The binder covers a largely helical face of serine acetyltransferase from Prevotellaceae, a surface of aromatic and aliphatic side chains interspersed with lysine and arginine. All the structures and binding outcomes described here come from computation, and none has been measured.

The target sequence is: MEKQSFREFVRLVKSDLPRYAEPFWKSVLFIPGFKYTFHHRLCYYLWQKKVFFPFFVIQWLYLKHLTYTFGIQTAWTLNLPEDFVIAHFGGITFFPRECGKHIYLRQGVTVGSNGHGGMDTHPAIGDNVTFGANAIVVGGIRIGNNVIIGAGSVVTKDVPDNCVVAGVPAKIIRQL

The starting design, a 76-residue minibinder with four helices, is: MILLLLLIYIALKAQGVDADLFFKIGIKAFFSGDYTEEDVKEIQKLEEKLYEKNKEEIDKNDEWVKKYIAPDYYNN

Structure prediction before any mutation:
């Protein structure tokens, strides 16, 4: 049955582009965050179609190269939702159990498990979430929609919709 | 990036794919902006042709990927 279509792949790539404020050619060549999401999405598409095996392997190897050189780690099996933007690079580990659209990551962001266990120990991320530089979000918690996570914050508890959280440990500092 | 594009072209040609068509449609989609529904249909035809050519190997390739390159990040 229908896997990710080429049309959807193109749509998702184009959905990432506006917030970089540069044309596609400049972004794909010179902006690490966009280059990473482009090749991540291409790798995902090729895998979903199953018919592009040598091409998939080449793209997977290149995605690993980008992971090692840019310091951006996600699962290539994660279908990045639309409008997924990575500002800067380095020190990024992003492994949610689910992820909404309109995500903004800065450098140094960690989203993942607080230790042992399966995917239920990884955060769920809602729509329109901004991660400030070096934010840490760990454990089987839920981050709601329309949330801003302040730079350097450590989030270990659920965050409701429509707020700004900051600090170590993070607390709600503003309602939106 | 030139070497990556050359490797991709060779890989598509080795699969018996019209690599020129694939690259042309990519350029239309991301650079020139004249990407159309006909281009989508051409890619779908290419995907269907590759499925018929490779369908007996899909399970073997899938097992190889699961064994050697698919991270099991949800178990970590």
């Amino acid at each position: 049955m229908e896997k990710q279509s080429f049309r959807e792949f193109v749509r998702l790539v184009k959905s990432d582009l506006p917030r970089y404020a540069e044309p596609f050619w400049k972004s794909v060549l010179f902006i690490p965050g966009f280059k990473y999401t482009f090749h991540h999405r291409l790798c995902y598409y090729l895998w979903q179609k199953k018919v592009f095996f040598p091409f998939f392997v080449i793209q997977w190897l290149y995605l690993k190269h980008l992971t090692y050189t840019f310091g951006i780690q996600t699962a290539w099996t994660l279908n990045l939702p639309e409008d997924f933007v990575i500002a800067h690079f380095g020190g990024i580990t992003f492994f949610p159990r689910e992820c909404g659209k309109h995500i903004y990551l800065r450098q140094g962001v960690t989203v993942g498990s607080n230790g042992h266990g399966g995917m239920d120990t990884h955060p769920a991320i809602g729509d329109n979430v901004t991660f400030g530089a070096n934010a840490i979000v760990v454990g089987g918690i839920r981050i709601g929609n329309n949330v801003i996570i302040g730079a350097g914050s450590v989030v270990t508890k659920d965050v409701p919709d429509n707020c700004v959280v900051a600090g170590v440990p993070a607390k709600i500092i503003r309602q939106l | 990036m030139i070497l990556l594009l050359l490797l991709i072209y060779i890989a598509l040609k080795a699969q018996g794919v019209d690599a020129d068509l694939f690259f042309k449609i990519g350029i239309k989609a991301f650079f020139s902006g004249d990407y159309t529904e006909e281009d989508v249909k051409e890619i779908q035809k290419l995907e269907e042709k590759l499925y018929e050519k490779n369908k007996e190997e899909i399970d073997k390739n899938d097992e190889w990927v699961k064994k050697y390159i698919a991270p099991d990040y949800y178990n970590n």

Each mutant carries substitutions in the binder and is compared with its parent, the best design up to that point.

Per the model, binding after A11L and E47D drops far below that of the parent. In the parent, A11 in helix 1 rests against target P54, while E47 in helix 3 hydrogen-bonds to target Y45 and forms a salt bridge with K49. Leucine may crowd the proline, or the shorter aspartate may fall short of its partners, but the mutant cannot be placed reliably enough to tell.

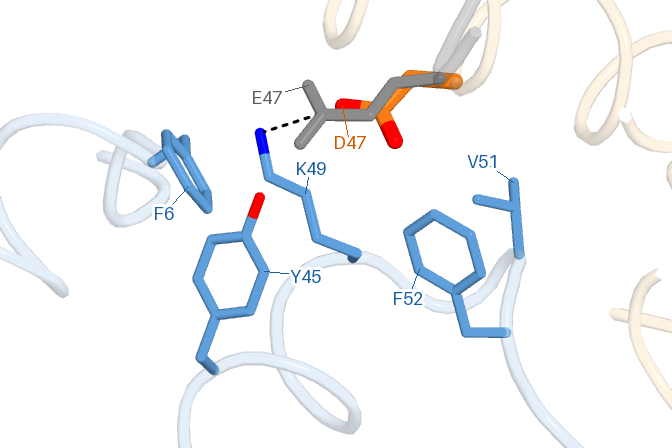
E47D is shown near target Y45, K49 and F52, with the old side chain gray, the new one orange and target residues blue. Here and below, any dashes link polar atoms that lie close in one sampled model; the text counts only contacts that most of the models share.

Following Q15M and V40W, the complex shows impaired predicted binding. Q15 in helix 1 hydrogen-bonds to the backbone of target V51 and touches P54, whereas methionine lacks the amide and only grazes F55. In helix 3, tryptophan extends the valine's contact with target R7 to F6 and V10. The added surface may not repay the lost hydrogen bond, and the parent stays.

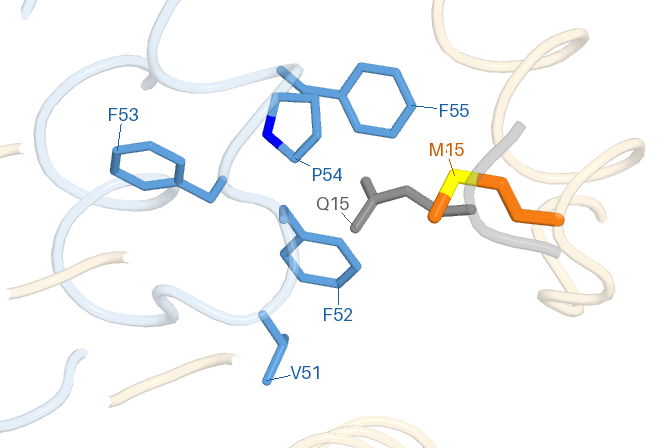
Q15M is shown beside the target segment from V51 to F55.

With M1E, F22M and Y73F, the modelled complex seems about as tightly bound as before. The N-terminal glutamate adds a salt bridge with target K35 and a hydrogen bond to Y62. Methionine in helix 2 keeps target F52 but loses F55, and either ring at binder position 73 meets target F95. Gains and losses may cancel, and none of these substitutions is kept.

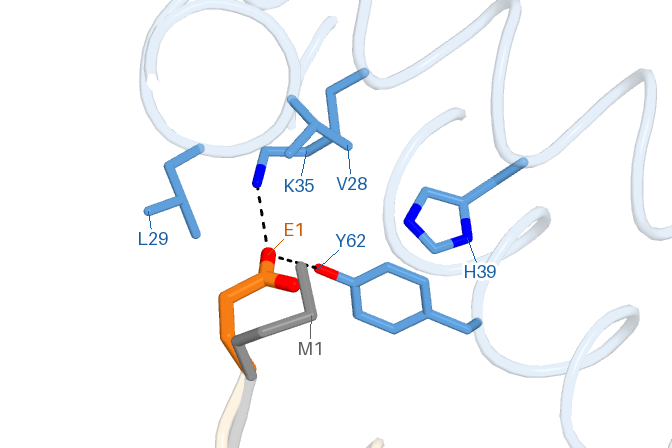
M1E is shown with target L29, K35 and Y62.

The combination of F30M, I43M and Y73K weakens predicted binding. F30 in helix 2 sits among target F9, V10, V13, K14, F24 and F38; methionine loses K14 and probably fills this hydrophobic pocket less well than a rigid ring. Binder position 43 still touches target F6, but lysine in the C-terminal loop gives up target F95, another possible cost.

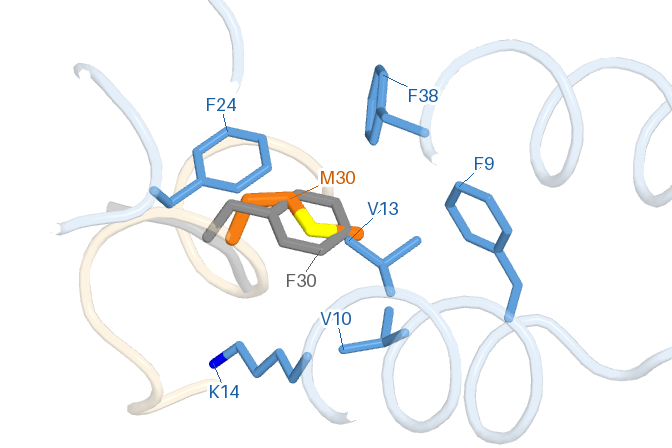
F30M is shown among target F9, V10, V13, K14, F24 and F38.

After Q44E and L50A, computed binding moves upward, and this mutant becomes the parent. Both positions lie in helix 3. Neither glutamine nor glutamate at 44 holds a steady contact, and alanine at 50 keeps target V51 while losing F52. Binder D62 now lies against target K50, but the contacts do not readily explain the gain.

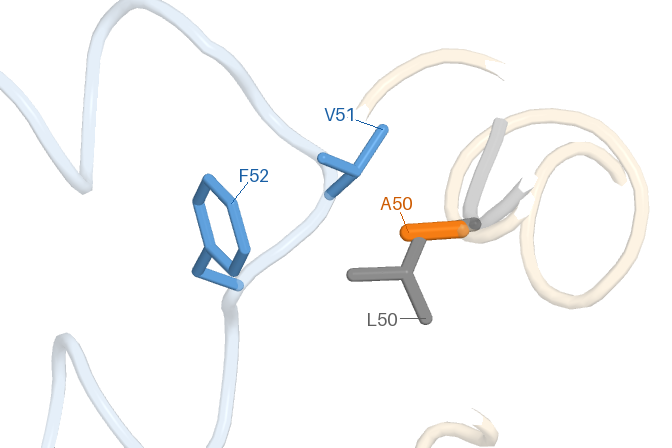
L50A is shown next to target V51 and F52.

Following Q15N, E47F and N61F, predicted binding is severely impaired. The shorter asparagine loses the hydrogen bonds to the backbone of target V51 and F53. Phenylalanine at 47 exchanges the polar bonds to target Y45 and K49 for nonpolar contact with target Y45, L46 and V51. In helix 4, position 61 shifts from target F53 to F56 and V57. Losing the polar anchors around this target loop is a plausible cause.

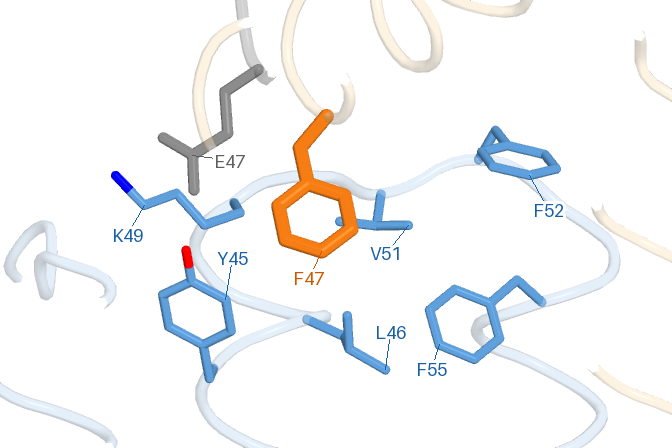
E47F is shown with target Y45, L46, K49 and V51.

With L4F, I8Q and F22Y, the modelled complex seems more loosely bound. In helix 1, phenylalanine reaches target I58 and Q59 as well as the leucine's partner Y62, and glutamine keeps target F55 while adding I58. Binder position 22 stays against target F55. More contact brings no benefit here, perhaps because an amide and a hydroxyl now face a nonpolar patch.

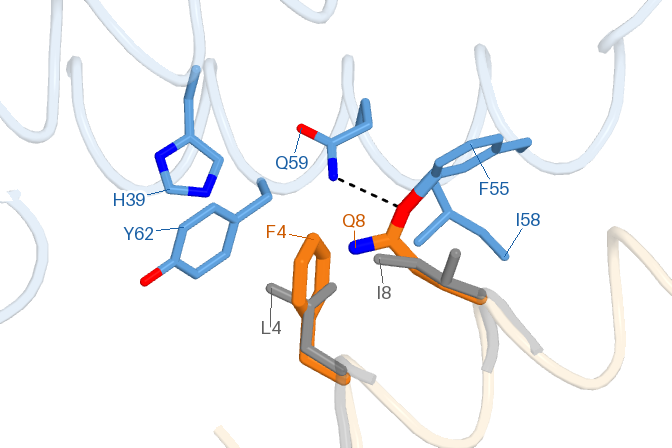
L4F and I8Q are shown with target F55, I58, Q59 and Y62.

Together, L4Y, F31L and I69L strengthen predicted binding, and all are carried forward. Where leucine met only target Y62, tyrosine also lies against target H39, I58 and Q59, and hydrogen-bonds to Q59. Leucine at 31 preserves contact with target F24 and W25. At loop position 69, leucine keeps target W60, adds F56, and trades packing against W76 for a backbone hydrogen bond. The tyrosine's hydrogen bond is an appealing explanation, though no mutant isolates it.

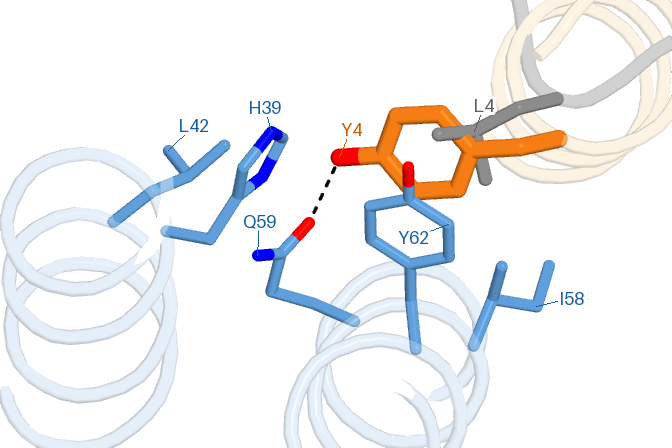
L4Y is shown among target H39, L42, I58, Q59 and Y62.

The model puts binding after F30Q, Y35F and L46I below that of the new parent. Glutamine leaves most of the phenylalanine's pocket and touches only target F24 and W25. Binder position 35 retains target F6 and V10, and position 46 retains F52. New salt bridges to target K14 and R7 apparently cannot make up for the vacated pocket.

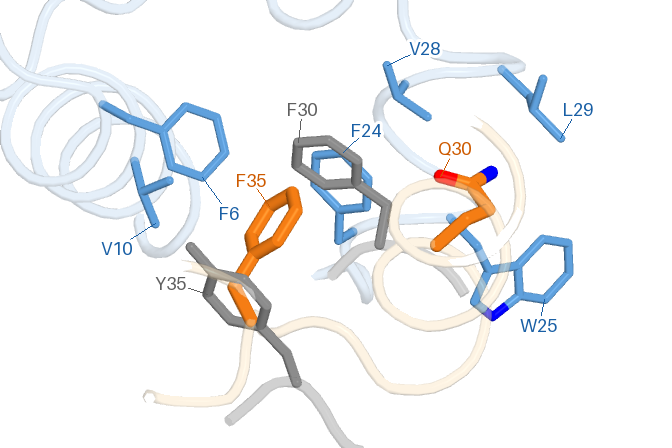
F30Q and Y35F are shown near target F6, V10, F24 and W25, with the old binder laid onto the new pose.

Following A29D and L46Y, the complex shows greatly impaired binding in the model. A29 in helix 2 fits against target V10, and its backbone hydrogen-bonds to K14, while binder L46 rests on target F52. Neither replacement holds a steady contact, and binder F30 picks up target W25, V28 and L29. Added bulk or charge at these sites probably displaces the binder.

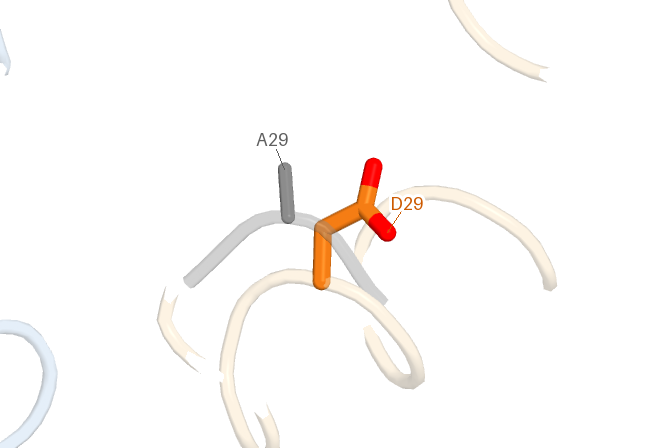
A29D is shown with the old binder laid onto the new pose and no target residue near enough to draw.

With E47K and D62E, the predicted complex seems less tightly bound. Lysine at 47 loses the hydrogen bond to target Y45 and sets a positive charge beside K49, the former salt-bridge partner. In helix 4, glutamate at 62 still touches target W47 and K50 but lacks the aspartate's salt bridge to K50. Either electrostatic change could contribute.

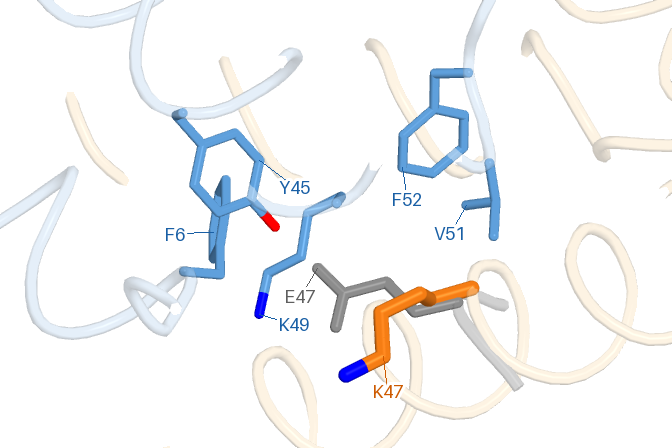
E47K is shown with target Y45, K49 and F52.

The pair F30W and A70V is predicted to weaken binding. Of the pocket that surrounds the phenylalanine, tryptophan retains only target F24, suggesting that the indole is too large to enter. Binder position 70 merely brushes target W76 with either side chain.

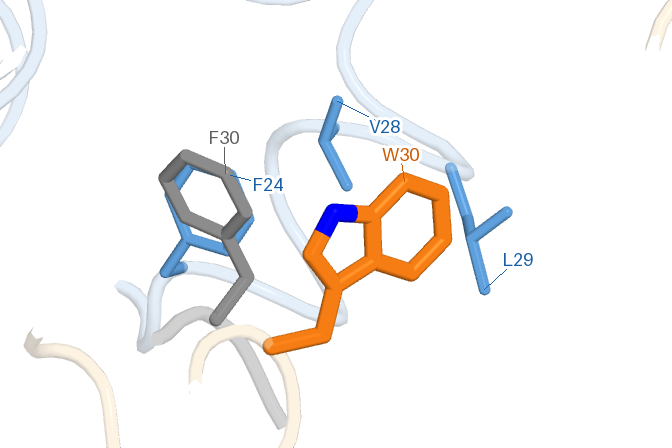
F30W is shown near target F24, V28 and L29, with the old binder laid onto the new pose.

After E47V, Y51V and L69V, computed binding moves sharply downward. Valine at 47 touches target K49 but can form neither the salt bridge nor the hydrogen bond to Y45. Binder Y51 leans on target V51, which the smaller valine scarcely reaches. Valine at 69 keeps its aromatic neighbours but loses the backbone bond to target W76. Binder Q15 also loses its bond to target V51, so the whole grip on this loop appears to slacken.

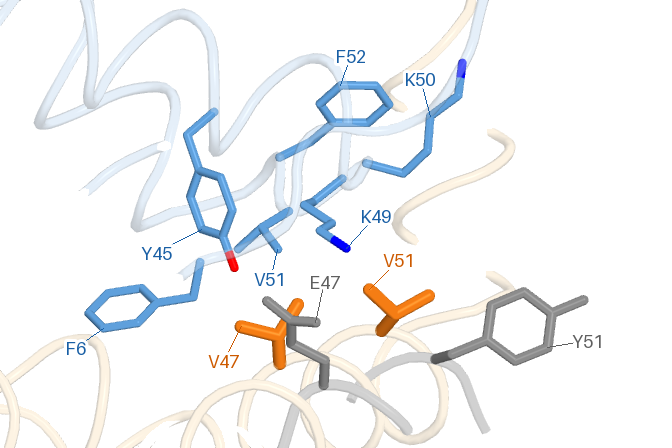
E47V and Y51V are shown with target Y45, K49, K50, V51 and F52.

Following L7H, Y35H and Y73F, the complex shows poorer predicted binding. Histidine at 7 still meets target I58, but offers it a more polar surface. Histidine at loop position 35 gives up the tyrosine's packing against target F6 and V10, only skimming V10 and K14. Phenylalanine at 73 keeps target F95 and loses A75. Weaker hydrophobic contact may underlie the decline.

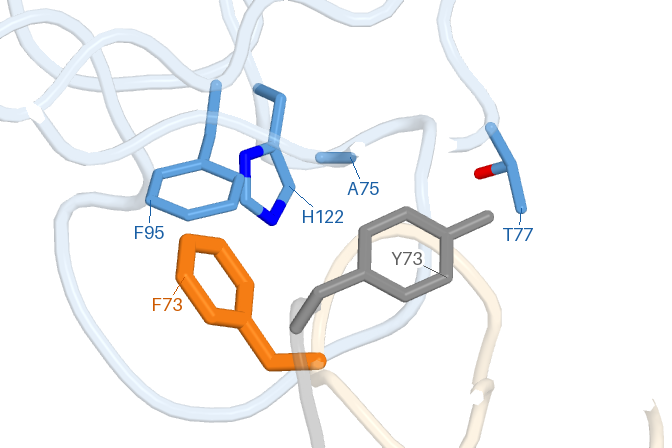
Y73F is shown with target A75, T77, F95 and H122.

With L46I, I58A and N61F, the modelled complex seems more tightly bound, and the substitutions are kept. Asparagine at 61 touched only target F53, whereas phenylalanine settles among W47, K50, F53 and F56, taking over the W47 contact from binder D62 and V65. Alanine at 58 meets target V51 instead of K50, and isoleucine at 46 keeps F52. N61F also appeared in a much poorer mutant, so any benefit likely depends on context: here binder Q15 and E47 are intact, and the alanine one turn away may make room for the ring.

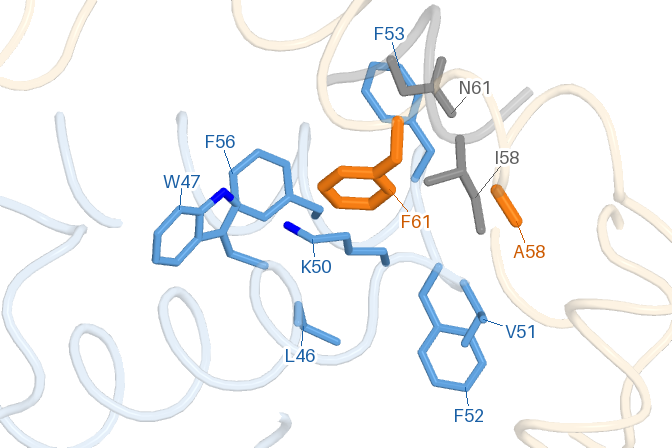
N61F and I58A are shown with target W47, K50, V51, F53 and F56.

This mutant is the best design overall and is predicted to bind far better than the starting design. It carries L4Y, F31L, Q44E, L46I, L50A, I58A, N61F and I69L.

Its sequence is: MILYLLLIYIALKAQGVDADLFFKIGIKAFLSGDYTEEDVKEIEKIEEKAYEKNKEEADKFDEWVKKYLAPDYYNN

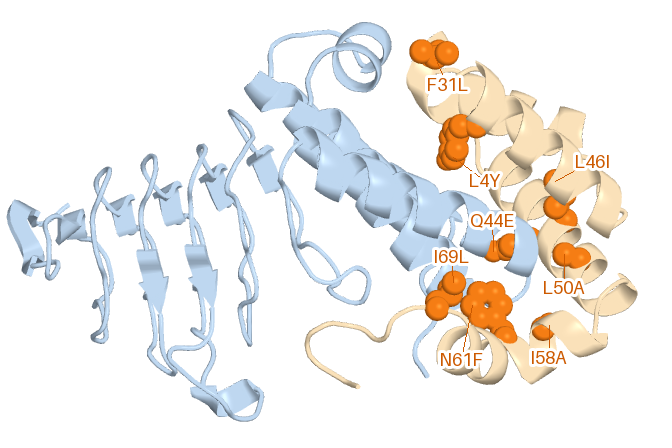
The whole final complex is shown with the target pale blue, the binder pale orange and the side chains that differ from the start as orange spheres.

The predictions favor a binder that combines well-fitted hydrophobic side chains with a few precise polar bonds, although substitutions made in groups leave each position's role an inference. Phenylalanine at binder position 30 suits the pocket between target F9, F24 and F38. Tyrosine at 4 suits target Q59 and Y62, and phenylalanine at 61, with alanine at 58, suits the aromatic cluster of target W47, F53 and F56. Around the target loop from K50 to F52, the favored polar anchors are binder Q15 for the backbone, E47 for target Y45 and K49, and D62 for target K50. Alanine at 29, an aliphatic residue at 46, leucine at 69 and tyrosines at 35 and 73 complete the binder's surface.

The predictions disfavor mutants that put a flexible, polar or oversized residue at 30, replace E47 or Q15, add charge or bulk at 29 and 46, or introduce more polar groups at 7, 8 or 35. Extra contacts elsewhere are not expected to rescue a design that gives up these fitted interactions.